# Reading the interface between a nanobody and an EthD family reductase

The starting design is a nanobody (VHH) of 124 residues, and its target is an EthD family reductase from Burkholderiaceae.

Target sequence: MHRLIVLHPLPDDPSAFRRYYQEVHMPIAALTPGMLACRYQFDVKGFGSGPSNLVCVYEADFPDEDAMKKAFTTREGLAVLQDVANLPTRLHPQVFHFKVENYRPDGSLAIGCESRKGGA

Starting nanobody: QVQLVESGGGLVQAGGSLRLSCAASRRDPTIYTMAWFRQAPGKEREFVAKINLIIGMTTYGDSVKGRFTISRDNAEYLVYLQMDSLKPEDTAVYYCAAAKVVVKTLRPGQVDYWGQGTQVTVSS

The predicted pose of the binder on its target:
Amino acid sequence: MHRLIVLHPLPDDPSAFRRYYQEVHMPIAALTPGMLACRYQFDVKGFGSGPSNLVCVYEADFPDEDAMKKAFTTREGLAVLQDVANLPTRLHPQVFHFKVENYRPDGSLAIGCESRKGGA
Amino acid sequence: QVQLVESGGGLVQAGGSLRLSCAASRRDPTIYTMAWFRQAPGKEREFVAKINLIIGMTTYGDSVKGRFTISRDNAEYLVYLQMDSLKPEDTAVYYCAAAKVVVKTLRPGQVDYWGQGTQVTVSS
């Protein structure tokens, strides 16, 4: 599985950004061919005490990197990129993609993410 | 105003490599595409490569696929063209280009800012 992640910096008007994103951008983005799933998150919080510098995080999952690249050569994929220019913000999003690796601890004594594996 | 300045051109033997650079004088947040075009004597400007500044997707002209690589650094306004396996037909003036549009096929008329060009000469 290959994941695309988009980090949207905090714009001058976060409410206007949220409305446009939900009402216009997401309907366009949802048509991206070859996606396994997509999701977006508003109200992004920092783990510390300060405010987040992000208004929104978007994620899209693809079977592999080639499927992701092919998607953005299509009419539907290009429409997503074109609509990024219409977002009510003066800031470019930061975009990353990567192969998703799942961690499975070997053995029953692993502490943390998979402590229930094998034992319930 | 954005000014684009190319560097790295020169004379090279066939089979050799060159790396072109394009620096923007300032950031323009309405620019979403950076590209390279080239113009050989007596010919129209030909698309070489582009990079989308939103997701980093790259596209190449058919004559350079597999030999040329467009990239950018973390500054977002510094773009490179790595040219490998150079041929005499690659001889041209290479232009850095910036565009506000995101399109499948970028045409010269859609470019908002042009560099002055840098000469690349490939000798046999």

Nothing here was measured: every structure is computed, and every statement about binding is inferred from those models. Numbering runs sequentially along each chain and follows no antibody scheme.

All three binding loops meet the target. In CDR1, Pro29 and Ile31 form backbone hydrogen bonds with the target's loop residue His92, while Tyr32 lies against His92 and Ala85. In CDR2, Leu53, Ile54, Ile55 and Met57 together cover the target's Phe72, Leu81, Val84, His92 and Val95. In CDR3, Val102 and Lys104 reach a helical stretch carrying the target's Leu78, Leu81 and Gln82.

Each round makes replacements in the nanobody and compares the result with the reference, the best design so far.

## Round 1: I55V and M57Y

Q: In CDR2, Ile55 rests against the target's Phe72, Leu81 and Val95, and Met57 against Phe72. What happens with a shorter valine at 55 and an aromatic tyrosine at 57?

A: The pair is predicted to be damaging, and the reference stays. The variant cannot be placed reliably on the target. Lost nonpolar contact or crowding near Phe72 could be responsible, but the two effects cannot be separated.

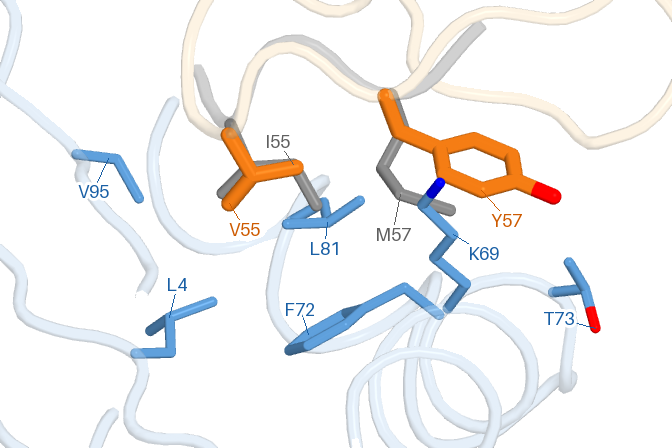
I55V and M57Y near the target's Phe72, Leu81 and Val95, with old side chains gray, new ones orange and target residues blue. In every panel, a dashed line is a polar contact in that particular model; only those that persist from model to model count as bonds in the text.

## Round 2: P29T

Q: Pro29 in CDR1 forms a backbone hydrogen bond with the target's His92. How does threonine fare here?

A: It is predicted to be tolerated, without displacing the reference. Thr29 keeps the bond, which suggests that this contact does not need proline's ring.

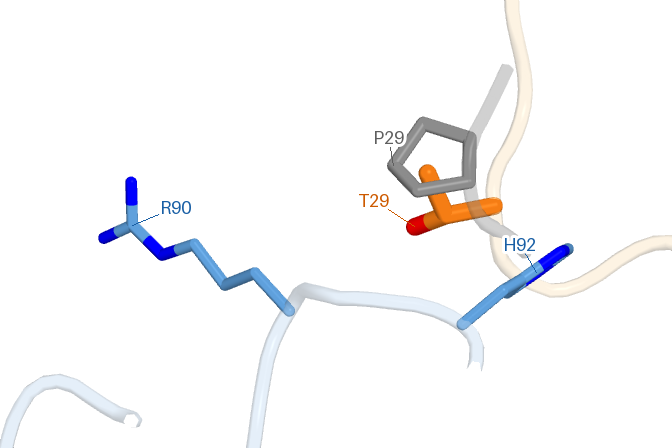
P29T beside the target's Arg90 and His92.

## Round 3: P29D and V102L

Q: Pro29 bonds to the target's His92, while Val102 in CDR3 touches Leu81 and forms a backbone hydrogen bond with Gln82. What do aspartate at 29 and leucine at 102 do?

A: Predicted binding is weaker, so neither is kept. The modelled pose is uncertain, leaving it open whether the new charge, the longer side chain or both are at fault.

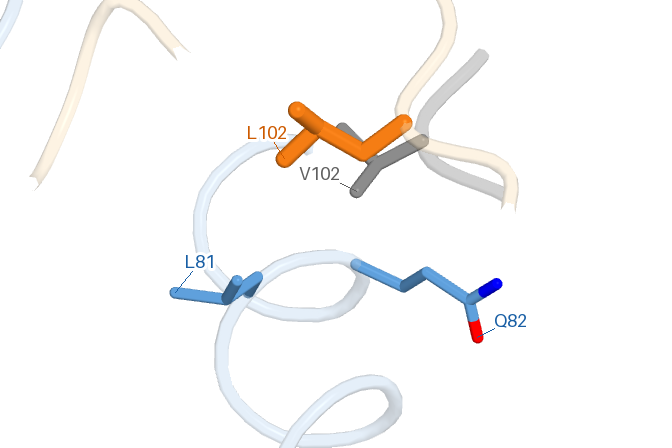
V102L with the target's Leu81 and Gln82.

## Round 4: R27N

Q: Arg27 in CDR1 only grazes the target's His92. What follows from a shorter, neutral asparagine?

A: Predicted binding is about the same, and the reference stands. Asn27 has no consistent contact with the target, and the nanobody's Leu53 loses its contact with His92. Neither interaction appears essential here.

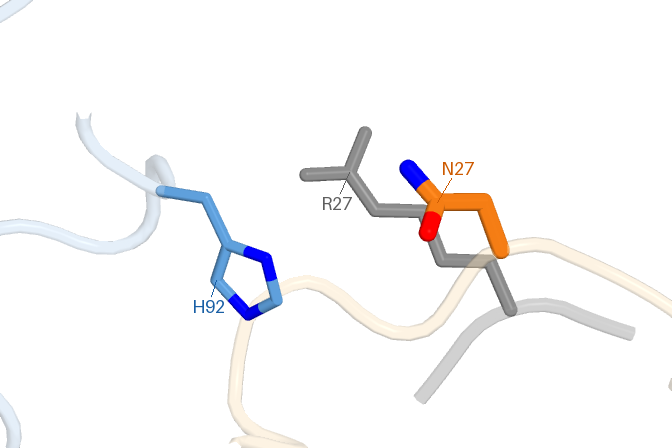
R27N with the target's His92.

## Round 5: V102H

Q: Val102 sits against the target's Leu81 and bonds through its backbone to Gln82. How does histidine compare?

A: The replacement is expected to reduce affinity and is dropped. No dependable pose emerges, but a larger, more polar ring may be a poor substitute for compact valine beside Leu81.

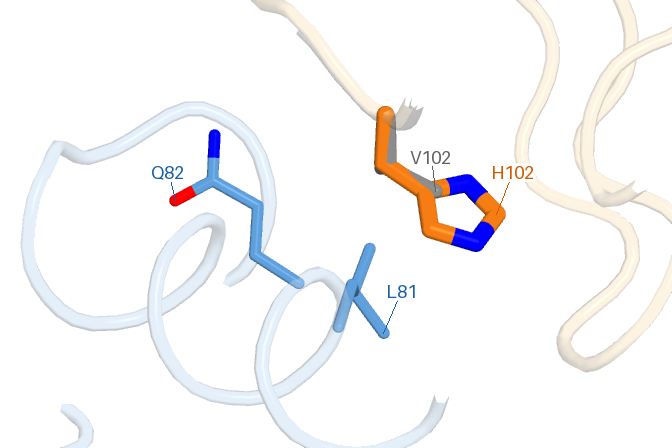
V102H, laid onto the earlier design's pose, beside the target's Leu81 and Gln82.

## Round 6: L53Q

Q: Leu53 in CDR2 leans on the target's His92. What is the effect of a polar glutamine?

A: The predicted effect is neutral, and the reference is retained. The variant's placement is doubtful, however, so contacts cannot explain the result.

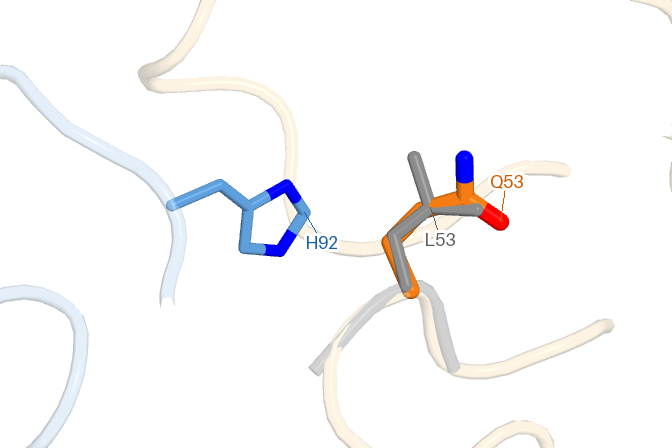
L53Q near the target's His92.

## Round 7: V103A

Q: Val103 in CDR3 has no regular partner on the target. What does trimming it to alanine do?

A: The change is predicted to be tolerated, though it is not adopted. That would fit a side chain with little role at the interface, but this pose too is uncertain.

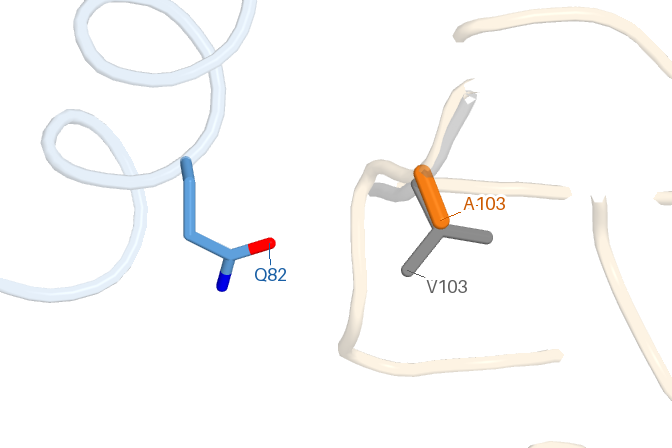
V103A with the target's Gln82.

## Round 8: Y32L

Q: Tyr32 in CDR1 lies against the target's Ala85 and His92. What happens when leucine replaces the aromatic ring?

A: This is predicted to boost binding greatly, and the variant becomes the reference. Leu32 keeps Ala85 and trades His92 for Gln82. Elsewhere in the nanobody, Ile54 gains contact with His92 as Leu53 loses it, Lys100 forms a backbone hydrogen bond with Gln82, and Val102 reaches Leu78. A medium-sized nonpolar side chain probably fits the helix better, letting the other loops settle against it.

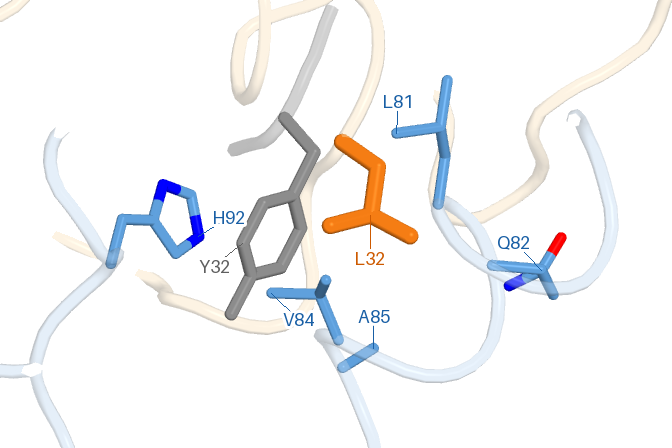
Y32L among the target's Gln82, Ala85 and His92.

## Round 9: M57L

Q: Met57 in CDR2 touches the target's Phe72. How does leucine, also nonpolar but branched, compare?

A: The predicted effect is negative, so methionine stays. Leu57 still meets Phe72, and the contacts do not explain the loss. Methionine's flexibility may let it fit the ring more closely.

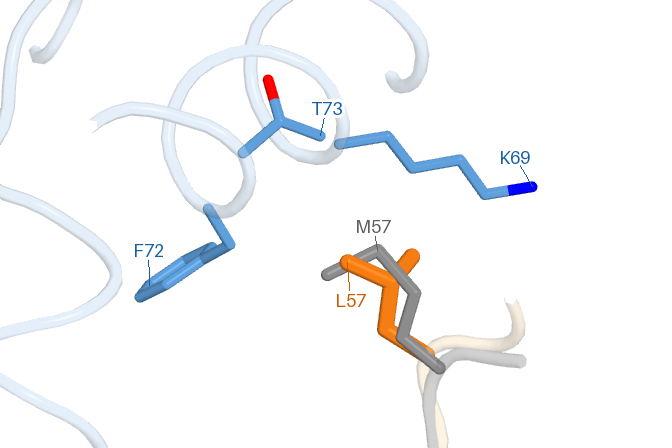
M57L beside the target's Phe72.

## Round 10: L32T and I54V

Q: Leu32 contacts the target's Gln82 and Ala85, and Ile54 in CDR2 contacts Leu81, Val84 and His92. What comes of shortening them to threonine and valine?

A: Predicted binding is far weaker, and both are discarded. Thr32 only brushes its two partners, while Val54 keeps Leu81 and Val84 but loses His92. Both sites seem underfilled, although this round cannot divide the cost between them.

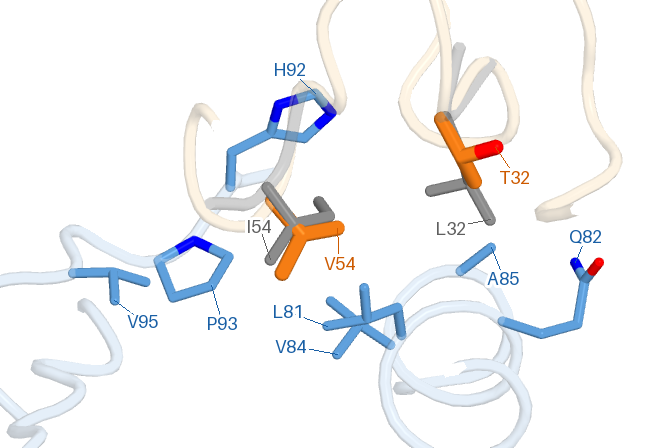
I54V and L32T facing the target's Leu81, Gln82, Val84, Ala85 and His92.

## Round 11: V102W and V103Y

Q: Val102 now touches the target's Leu78 and Leu81 and bonds to Gln82, while Val103 skims Leu78. How do tryptophan at 102 and tyrosine at 103 fare?

A: Together they are predicted to be severely damaging, and the reference holds. The complex cannot be modelled with confidence. Two large rings may crowd CDR3 against the helix, but neither can be blamed alone.

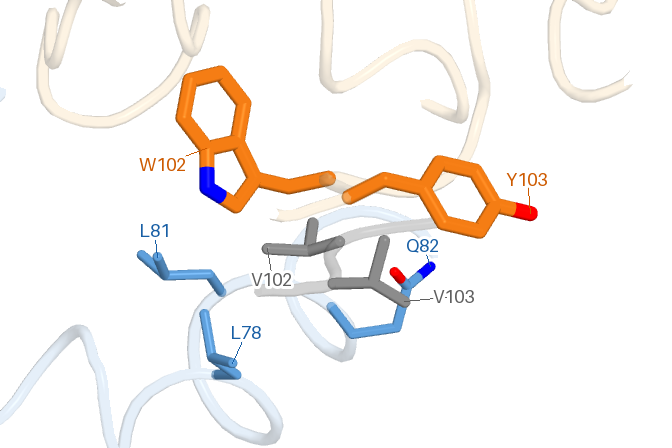
V102W and V103Y near the target's Leu78, Leu81 and Gln82.

## Round 12: L32W

Q: Leu32 rests on the target's Gln82 and Ala85. What does the larger tryptophan do?

A: It is expected to reduce affinity sharply, so leucine remains. Trp32 touches Val84, Ala85, His92 and Pro93, but leaves Gln82. The contacts that Ile54, Lys100 and Val102 gained in round 8 all disappear. Like tyrosine, tryptophan reaches His92, and its bulk seems to keep the other loops from seating well.

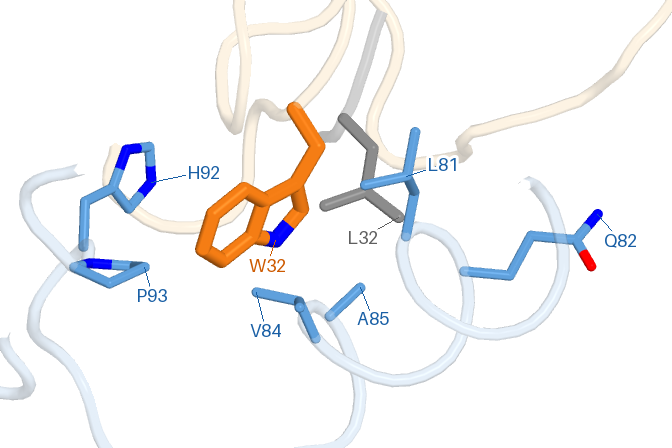
L32W among the target's Gln82, Val84, Ala85, His92 and Pro93.

## Round 13: V101K

Q: Val101 in CDR3 has only glancing contact with the target's Gln82. What is the effect of a long, charged lysine?

A: Predicted binding is essentially unchanged, as is the reference. Lys101 touches Gln82 just as lightly, so this side chain probably contributes little to the interface.

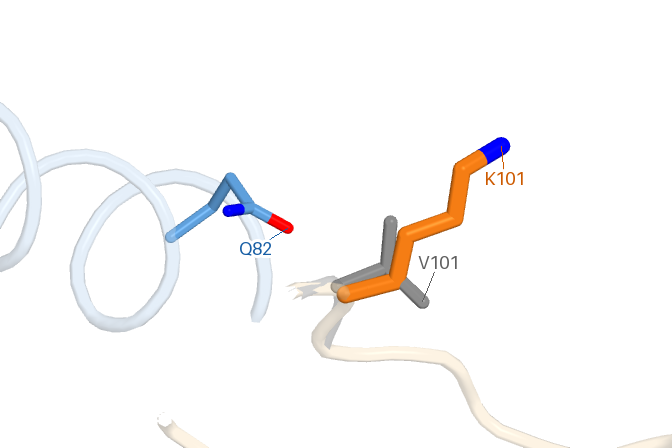
V101K with the target's Gln82.

## Round 14: I31V and I54L

Q: Ile31 in CDR1 now only grazes the target's His92, while Ile54 lies against Leu81, Val84 and His92. What happens with valine at 31 and leucine at 54?

A: The pair is predicted to diminish binding greatly and is set aside. Both residues keep their partners, so the contacts offer no explanation. Altered branching at 54 or a change in CDR1's shape might matter, but neither replacement is tested alone.

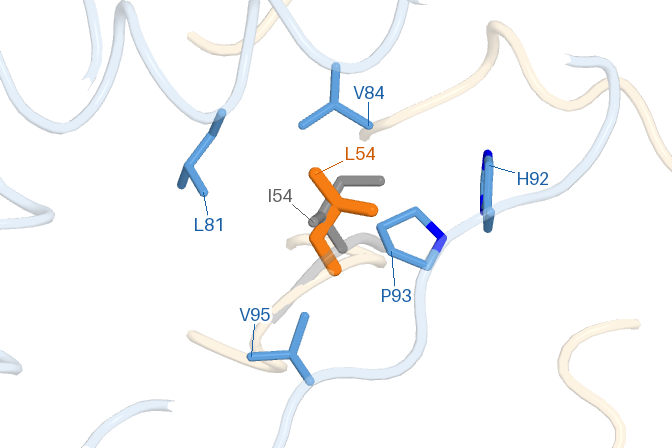
I54L against the target's Leu81, Val84 and His92.

## Round 15: I54V

Q: Ile54 spans the target's Leu81, Val84 and His92. What does valine do as the only replacement?

A: Predicted binding is weaker, and isoleucine is retained. Val54 again loses His92, suggesting that isoleucine's extra carbon helps bridge the target's helix and loop. The drop is smaller than in round 10, so L32T probably added to that loss.

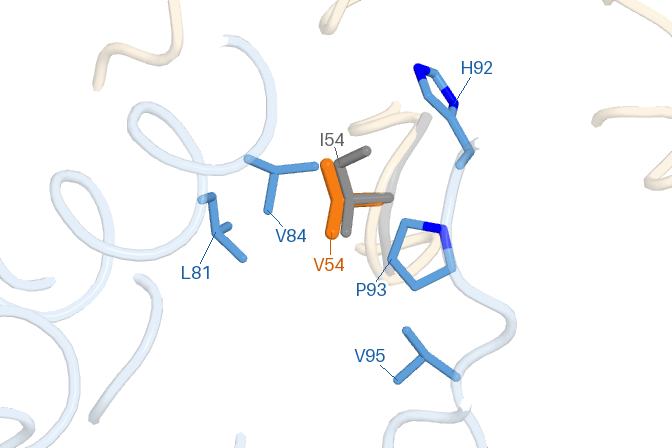
I54V against the target's Leu81, Val84 and His92.

## Round 16: N52W and K104F

Q: Asn52 in CDR2 brushes the target's Leu81, and Lys104 in CDR3 now only skims Thr73 and Leu78. How do tryptophan at 52 and phenylalanine at 104 fare?

A: The pair is predicted to be advantageous and enters the reference. Trp52 lies against Leu78 and Leu81, and Phe104 against Thr73, Thr74 and Leu78. The nanobody's Ile31 regains its backbone hydrogen bond with His92, Leu53 returns to His92, and Ile54 adds Pro93, while Ile55 loses Val95. The rings probably cover nonpolar surface that the polar residues left exposed, though the credit cannot be split.

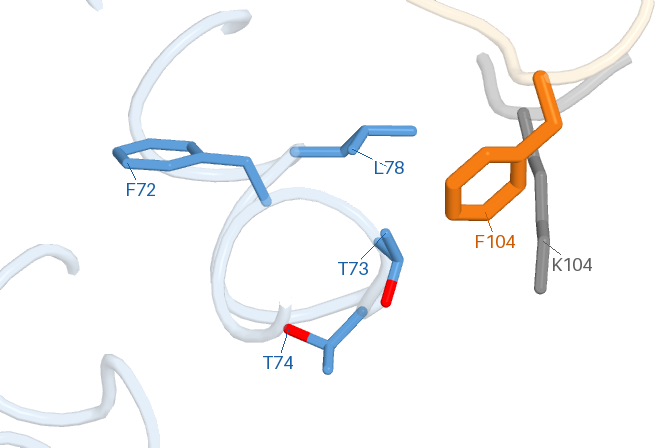
K104F beside the target's Thr73, Thr74 and Leu78.

## The best design

The best design carries Y32L, N52W and K104F. Its predicted binding is far stronger than that of the start, and its interface is modelled with confidence.

Final nanobody: QVQLVESGGGLVQAGGSLRLSCAASRRDPTILTMAWFRQAPGKEREFVAKIWLIIGMTTYGDSVKGRFTISRDNAEYLVYLQMDSLKPEDTAVYYCAAAKVVVFTLRPGQVDYWGQGTQVTVSS

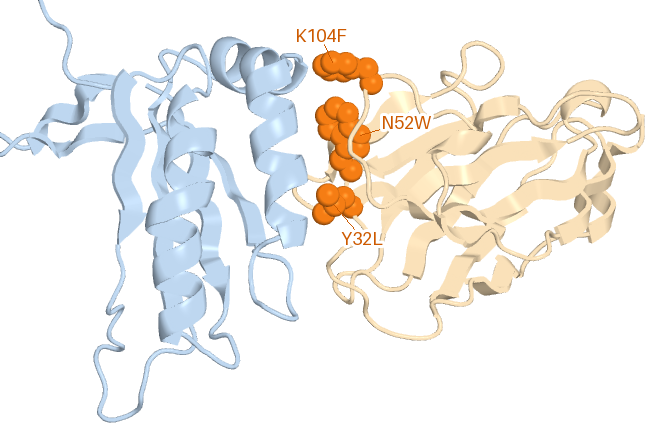
The whole final complex, with the target pale blue, the nanobody pale orange and the side chains that differ from the start as orange spheres.

## What this target wants from a binder

The predictions favor nonpolar cover over the target's helical surface, from Phe72 to Ala85, supported by hydrogen bonds from the nanobody's Lys100 and Val102 to Gln82, and from Pro29 and Ile31 to His92. These bonds involve the backbone, so loop placement probably matters.

At nanobody position 32, they favor medium-sized leucine against Gln82 and Ala85. Position 54 does best with isoleucine, reaching from Leu81 and Val84 to His92 and Pro93. Compact valine suits 102, and Ile55 and Met57 are worth keeping beside Phe72. Aromatic rings are favored at 52 and 104, around Leu78, although only as a tested pair. Positions 27, 29 and 101 each accept the single replacement tried, as do 53 and 103 with less certainty.

The predictions argue against large rings at 32, shortening 54 and leucine at 57. They also discourage threonine at 32 and larger residues at 102, though much of that evidence comes from paired replacements.